User: The target is an ABM domain-containing protein from Colletotrichum: MTQIVELGWIPVKQDYEDSPVTTSIKELHSKVIGSSDLVGQWEGVQGPGGLDGCPVKSVHLAAVWTSVEAADAAKQSPDGLEMRKLWGQVIEMSSPSGPVLPWTGYFNLGGGDFAKVAASNVVLLTGSYLPVDANTAAFEEKWQSMMRAQASSGGVTAGFLAGVNGWSIGEVVYKGEKKKAFMVVTGWDSEESVKAAIGGDKRAKFEEALKEFNIQQQEHVCTGLKKIK
The starting binder is a 90-residue minibinder: MSLLSAFLKDAKESLEELEEDDEEDLEEHKEKHEKLRSGMAIAFLDIAFGGYSYSSKRKVSDEEFEEFQDLFERYLKYVKKFQKLKEDRR

The two are predicted to dock like this:
Amino acid sequence: MTQIVELGWIPVKQDYEDSPVTTSIKELHSKVIGSSDLVGQWEGVQGPGGLDGCPVKSVHLAAVWTSVEAADAAKQSPDGLEMRKLWGQVIEMSSPSGPVLPWTGYFNLGGGDFAKVAASNVVLLTGSYLPVDANTAAFEEKWQSMMRAQASSGGVTAGFLAGVNGWSIGEVVYKGEKKKAFMVVTGWDSEESVKAAIGGDKRAKFEEALKEFNIQQQEHVCTGLKKIK
Amino acid sequence: MSLLSAFLKDAKESLEELEEDDEEDLEEHKEKHEKLRSGMAIAFLDIAFGGYSYSSKRKVSDEEFEEFQDLFERYLKYVKKFQKLKEDRR
Repeated sequence: MTQIVELGWIPVKQDYEDSPVTTSIKELHSKVIGSSDLVGQWEGVQGPGGLDGCPVKSVHLAAVWTSVEAADAAKQSPDGLEMRKLWGQVIEMSSPSGPVLPWTGYFNLGGGDFAKVAASNVVLLTGSYLPVDANTAAFEEKWQSMMRAQASSGGVTAGFLAGVNGWSIGEVVYKGEKKKAFMVVTGWDSEESVKAAIGGDKRAKFEEALKEFNIQQQEHVCTGLKKIK
Repeated sequence: MSLLSAFLKDAKESLEELEEDDEEDLEEHKEKHEKLRSGMAIAFLDIAFGGYSYSSKRKVSDEEFEEFQDLFERYLKYVKKFQKLKEDRR
């Protein structure tokens, strides 16, 4: 079975780190972290107002599992169900600028070494969320063409260290809708390098180039993603 | 009862009450908002992987997923209303 990557982004209450509920979550999590089916795991807490403009504190989760079946079994176990009830008490769903919504999914990520990406000082997650009936092969060909063109222009992406990309396994629930997700996860040497990479009109140009696929795009930035297994 | 089924029942009742309330005590709205937020978060986590409900150990039906989507859209509308109520009371 090919290993799979679980990614999650969870907006949380400001007191998340100090909440006794969070202590209970970590205690339940310790029962899972010893499983041989959980190959690796990372967590990062990102404050509000970071490079991605997120208005609330958030938690970045990443896990490498031996299979989707193993990950599902953990989540539907009694401890997994209890853990999600506790998460409900610390997840933030609102901000001054409107609703904020978590997401999570399973991904087949390739083109590199996920552990190397996750070890980088700054990790950028760029999700492209497509309608479930989208032509994913055409999207991927266009995306690859854009990446090749960028590399061929002689442009140097200052501070880029490593990257992986790939499709969700099945669908993800994004903003209440089922979507196919193409995830690009990149590692960088500094926040300054990421700021240069995502600043200005780069996102708008990317979305315009891929507008025929009806994508919704979202970026998340995490400094200090830490390996916990 | 699954976590999703429990959420859908509780959320529907809570939203009906909150949608009908006119400018009630801000403290009461905060408590109702917290209950609804927690339930939405739990329900979302239960089906976040393509509509597979971990509490029910099955993929939810298209009808169940549409019911979630309808409540989610109403919830988003409520969140915007609640934020405006907070701003108006400053």
Where do they meet?

Advisor: The binder's second and third helices, and the loop between them, lie across the target's K75–M93 region, P99–Y106, and the strands around V173 and K178. Structures and binding effects alike are computed, so they may be mistaken.

User: I'll name binder edits, with their contacts on the target. Taking the start as the baseline, what about F44Y, Y54A and V79A?

Advisor: F44 touches P102, W103 and V173, Y54 hydrogen-bonds to D72 and Y106, and V79 meets S94 and P99. This candidate is expected to hurt. The binder shifts, Y44 meets L101 and P102, A54 reaches only I169, and A79 loses contact. The alanines probably leave too little to grip with.

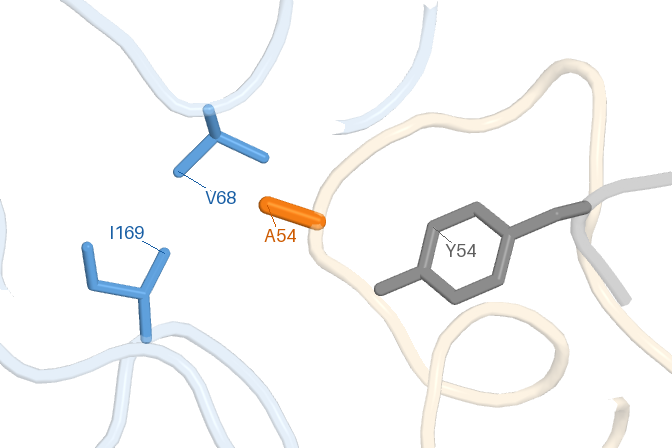
Y54A near target V68 and I169, with the old binder overlaid on the new pose (old side chain gray, new orange, target blue). In every panel, a dashed line is a polar contact in that particular model; some don't hold up in repeat predictions, and the text doesn't count them.

User: E34A, R37H and S55T?

Advisor: E34 forms a salt bridge with K13, R37 hydrogen-bonds to the G88 and I91 backbones, and S55 grazes L81. These edits are expected to hurt. T55 changes little, but the bridge and the G88 bond vanish, which may explain it.

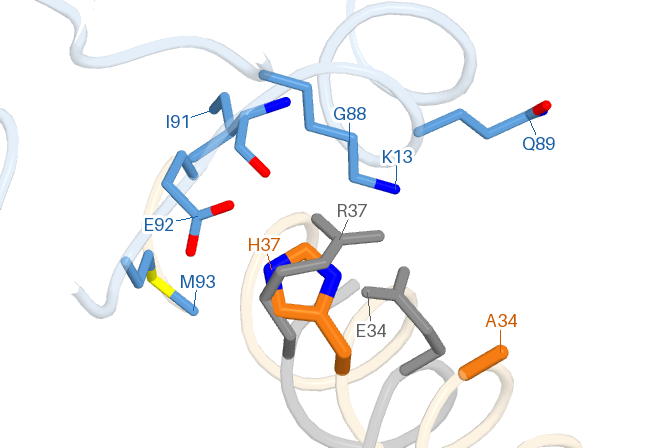
R37H and E34A near target K13, G88 and I91.

User: I42T, Q69N and F72Y?

Advisor: I42 rests on K85 and G88, Q69 bonds to the G176 backbone, and F72 touches L101 and G176. The combination is expected to help and becomes the baseline. In a shifted pose, T42 keeps K85 and N69 keeps the bond. Y72 packs against M93, P99 and L101 and bonds to the M93 and V100 backbones. Tyrosine's hydroxyl plausibly suits this hydrophobic loop with available backbone, though no edit is isolated.

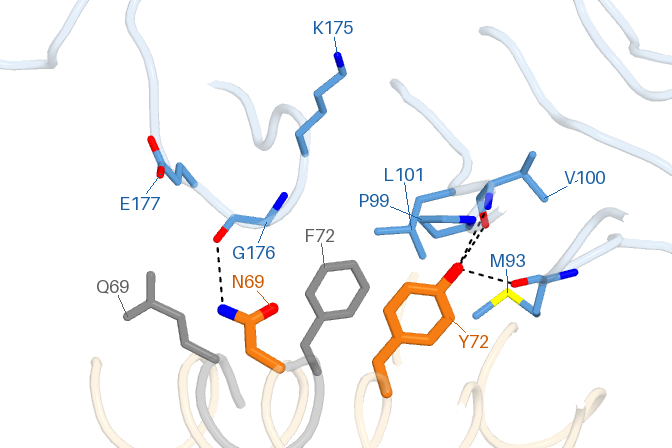
F72Y and Q69N near target M93, V100, L101 and G176.

User: F7Q, A41N and F49V?

Advisor: F7 lies against L81 and K85, A41 against G88, I91 and M93, and F49 against K75 and T104. They are expected to hurt badly. Q7 loses contact, and V49 trades T104 for R84. N41 gains bonds to the G88 and I91 backbones, but binder R37 loses its G88 bond, perhaps through crowding.

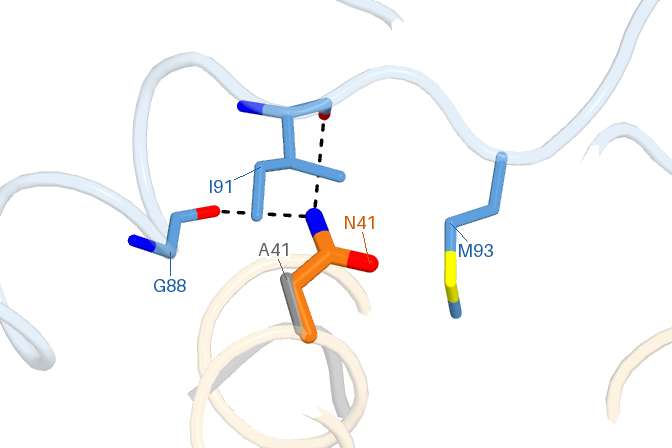
A41N near target G88, I91 and M93.

User: S38N, F65E and Y75V?

Advisor: S38 brushes G88 and Q89, F65 covers V173 and G176–K178, and Y75 grazes M93. Expect this to hurt a great deal. N38 meets Q89, while E65 and V75 have no steady partner. Even near K178, an acid apparently cannot replace the ring's packing.

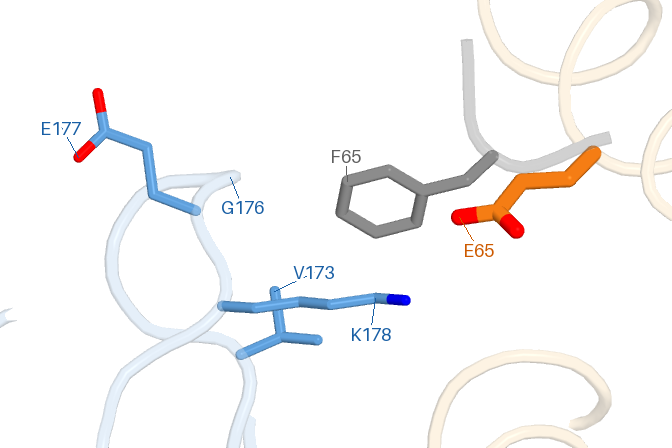
F65E near target V173 and G176–K178.

User: F44N, F49V and Y52R?

Advisor: F44 touches L101, P102 and V173, F49 touches K75 and T104, and Y52 has no steady partner. Little change is expected, so the baseline stays. N44 keeps only P102 and V49 meets R84. R52 forms a salt bridge with E6 and bonds to T104 and Y106, possibly offsetting the lost rings.

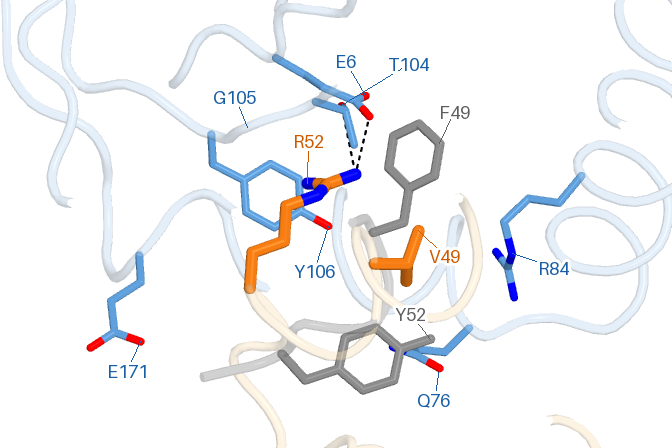
Y52R and F49V near target E6, R84, T104 and Y106.

User: F7H, L45P and Y54H?

Advisor: F7 meets L81 and K85, L45 nestles among R84, W87, I91 and P102, and Y54 touches Y106 and I169. This set is expected to hurt. The pose moves, both histidines make only glancing contact, and P45 retains just R84. Proline likely sacrifices hydrophobic packing and strains the helix.

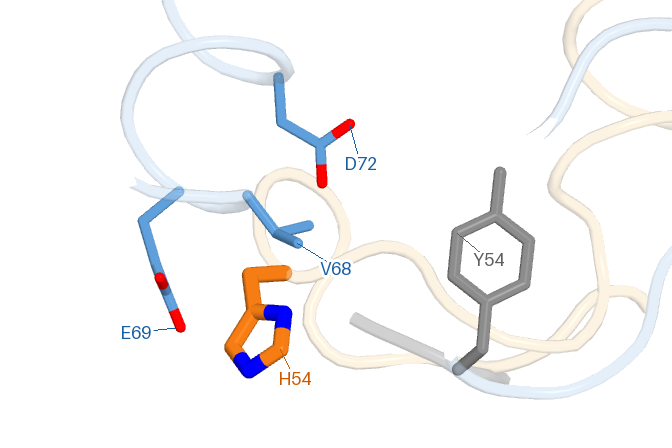
Y54H near target V68, E69 and D72, with the old binder overlaid on the new pose.

User: E34S, F65V and N69H?

Advisor: E34 pairs with K13, F65 spans V173 and G176–K178, and N69 bonds to the G176 backbone. The edits are expected to hurt severely. H69 preserves the bond, but S34 loses the salt bridge and V65 reaches only V173. Valine seems too short for this patch.

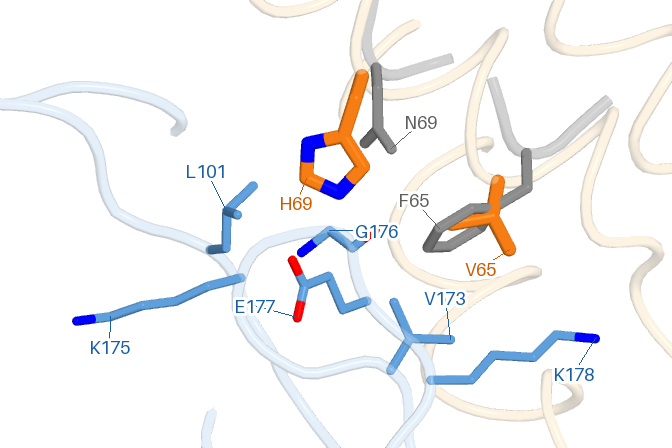
F65V and N69H near target V173, G176 and K178.

User: A48Q, Y52Q and L76I?

Advisor: A48 grazes T104, Y52 has no steady contact, and L76 rests on P99. Together they are expected to help, giving a new baseline. Q48 bonds to the P102 backbone and touches V173, Q52 lies against Y106, and I76 adds S94. Each gains contact, so the credit may be shared, with glutamine's reach plausibly bridging a gap alanine leaves.

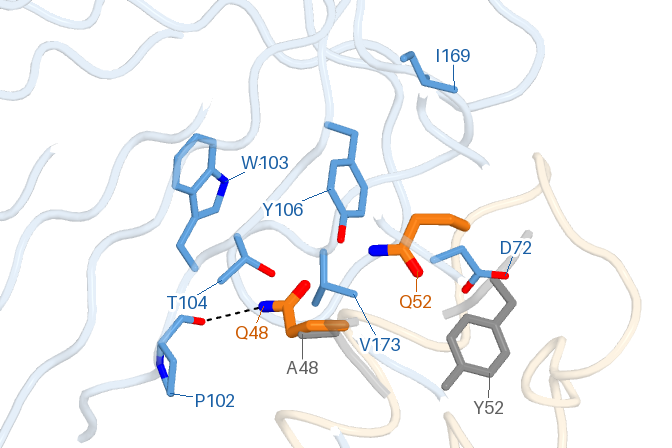
Y52Q and A48Q near target P102, Y106 and V173.

User: A41G, F44Y and R58Y?

Advisor: A41 sits against G88, I91 and M93, F44 against L101, P102 and V173, and R58 bonds to Q76. This candidate is expected to hurt. Y44 keeps its partners, Y58 touches Q76 without bonding, and G41 only skims its patch. Glycine probably leaves a gap and loosens the helix.

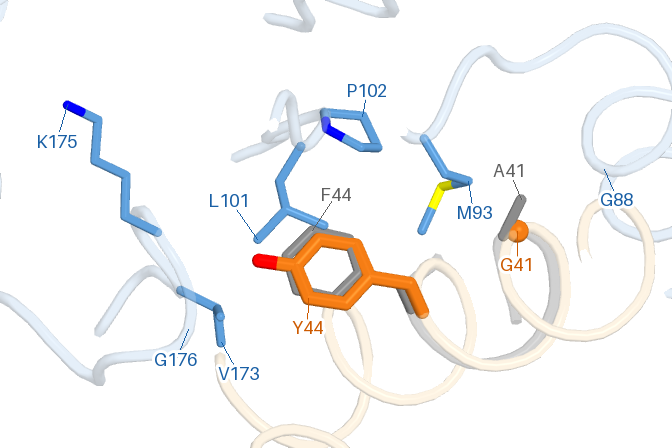
F44Y and A41G near target G88, M93, L101 and P102.

User: L45V, Q52Y and F65W?

Advisor: L45 touches R84, I91 and P102, Q52 touches Y106, and F65 covers V173 and G176–K178. Expect them to hurt substantially. V45 keeps only R84, Y52 moves to D72, and W65 loses G176 and E177. Binder N69 also loses its G176 bond, suggesting the larger ring fits poorly.

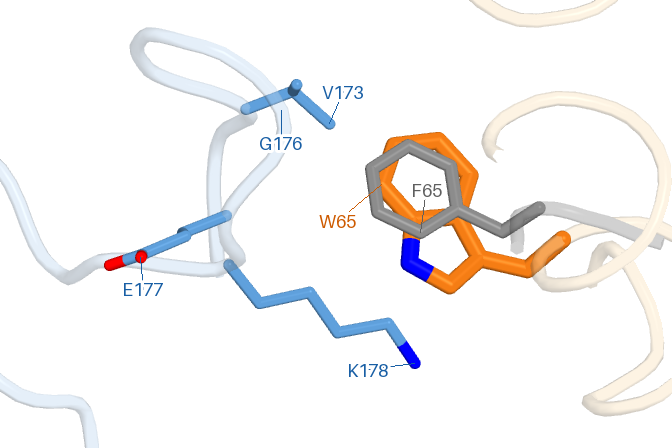
F65W near target V173 and G176–K178.

User: H29Y, R58N and F65L?

Advisor: H29 has no steady partner, R58 bonds to Q76, and F65 lies across V173 and G176–K178. These are expected to hurt. Neither Y29 nor N58 holds a contact, and L65 keeps all but G176. Leucine may be a partial substitute, as this is the mildest setback involving position 65.

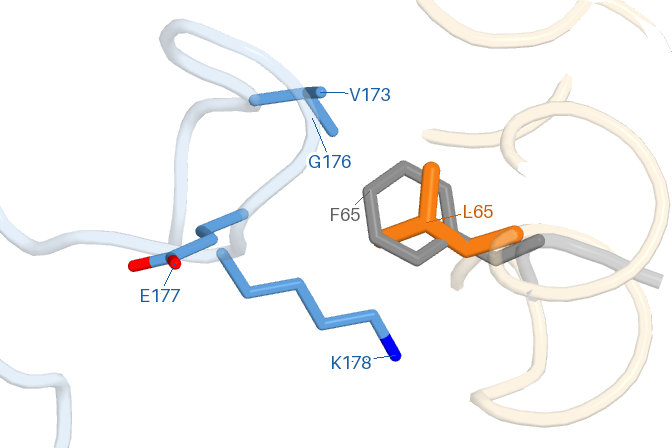
F65L near target V173 and G176–K178.

User: L3A, F49H and Y54P?

Advisor: L3 touches R84, F49 touches K75 and R84, and Y54 touches V68 and I169. They are expected to make little difference, and the baseline holds. A3 loses contact, H49 keeps K75 and bonds to R84, and P54 meets V68, E69 and D72. Binder R58 gains a salt bridge with D72, so gains and losses may cancel.

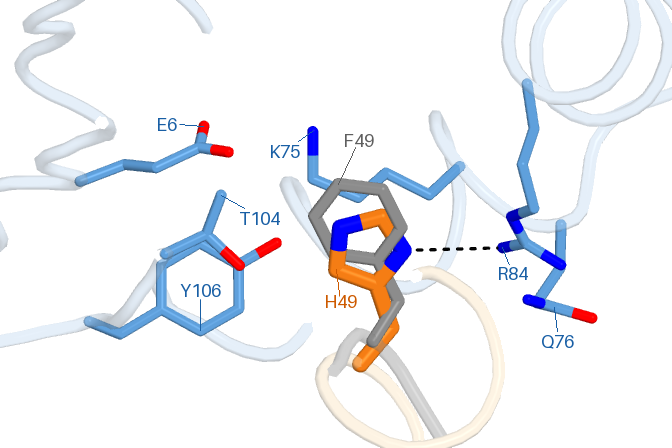
F49H near target K75 and R84.

User: S38H, F44I and R58L?

Advisor: S38 brushes G88 and Q89, F44 meets L101, P102 and V173, and R58 bonds to Q76. The trio is expected to hurt. H38 bonds to the K85 backbone, I44 touches M93 and P102, and L58 turns to K178. Losing the Q76 bond, along with binder T42's hold on R84 and K85, may outweigh the gains.

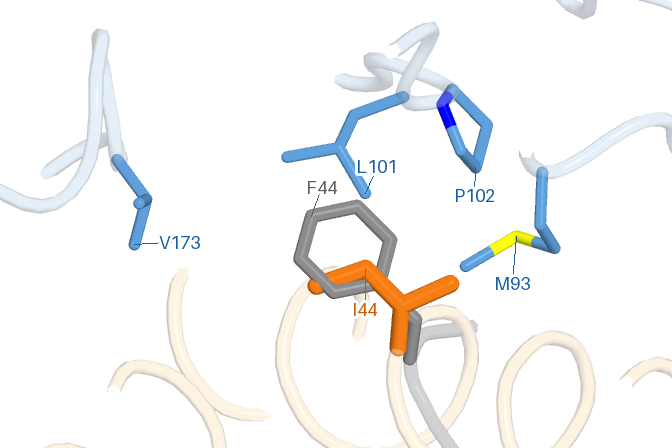
F44I near target M93, L101, P102 and V173.

User: F44E, Y54L and Y72L?

Advisor: F44 touches L101, P102 and V173, Y54 touches V68 and I169, and Y72 bonds to the M93 and V100 backbones. This is expected to hurt. L54 keeps its partners, E44 loses V173, and L72 retains only L101. Likely costs are the missing hydroxyl and a charge against hydrophobic surface.

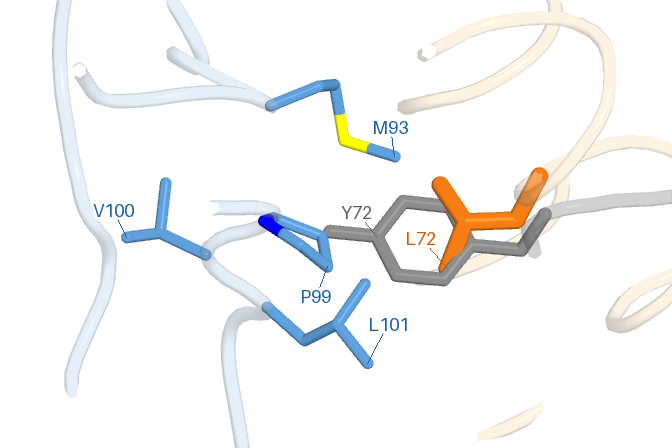
Y72L near target M93, P99, V100 and L101.

User: A41E, Q52E and F68S?

Advisor: A41 fits against G88, I91 and M93, Q52 touches Y106, and F68 grazes M93. These edits are expected to hurt sharply. No reliable bound arrangement emerges, so contacts cannot explain it. Forcing a bulky acid into alanine's snug spot is one possibility.

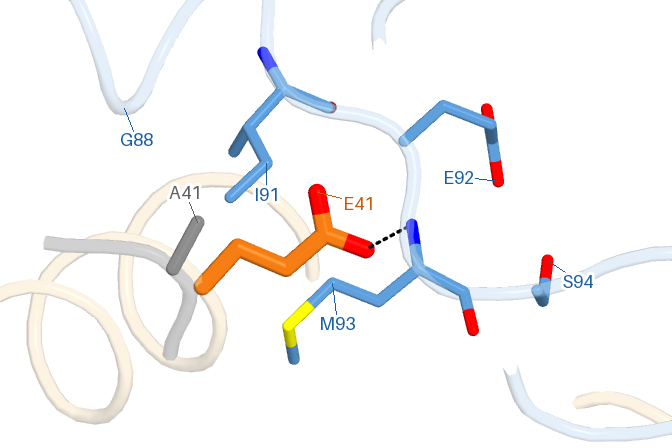
A41E near target G88, I91 and M93.

User: Which design comes out best, and what does this target want?

Advisor: The best carries I42T, A48Q, Y52Q, Q69N, F72Y and L76I. It has a confidently modelled interface and is predicted to bind better than the start: MSLLSAFLKDAKESLEELEEDDEEDLEEHKEKHEKLRSGMATAFLDIQFGGQSYSSKRKVSDEEFEEFNDLYERYIKYVKKFQKLKEDRR

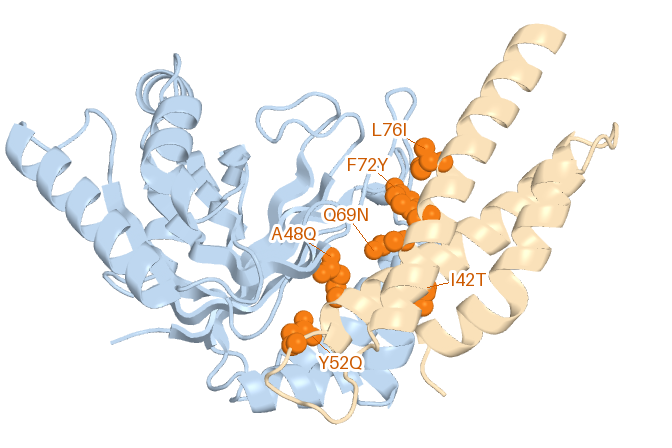
The final complex, target pale blue and binder pale orange, with side chains that differ from the start as orange spheres.

Since edits come in groups, single-position lessons are inferences. The predictions favor a hydrophobic core of contacts: small A41 against target G88, I91 and M93, L45 against target I91 and P102, and F65 across target V173 and G176–K178. They also favor polar groups that reach the target's backbone, with binder Y72 bonding to M93 and V100, Q48 to P102, and N69 to G176.

At the edges, they favor keeping binder E34 opposite target K13, R58 beside target Q76, and Q52 against target Y106. Binder positions 44, 49 and 54 look more negotiable when new contacts compensate. They disfavor glycine or larger polar residues at 41, proline or valine at 45, leucine at 72, and every tested replacement for F65.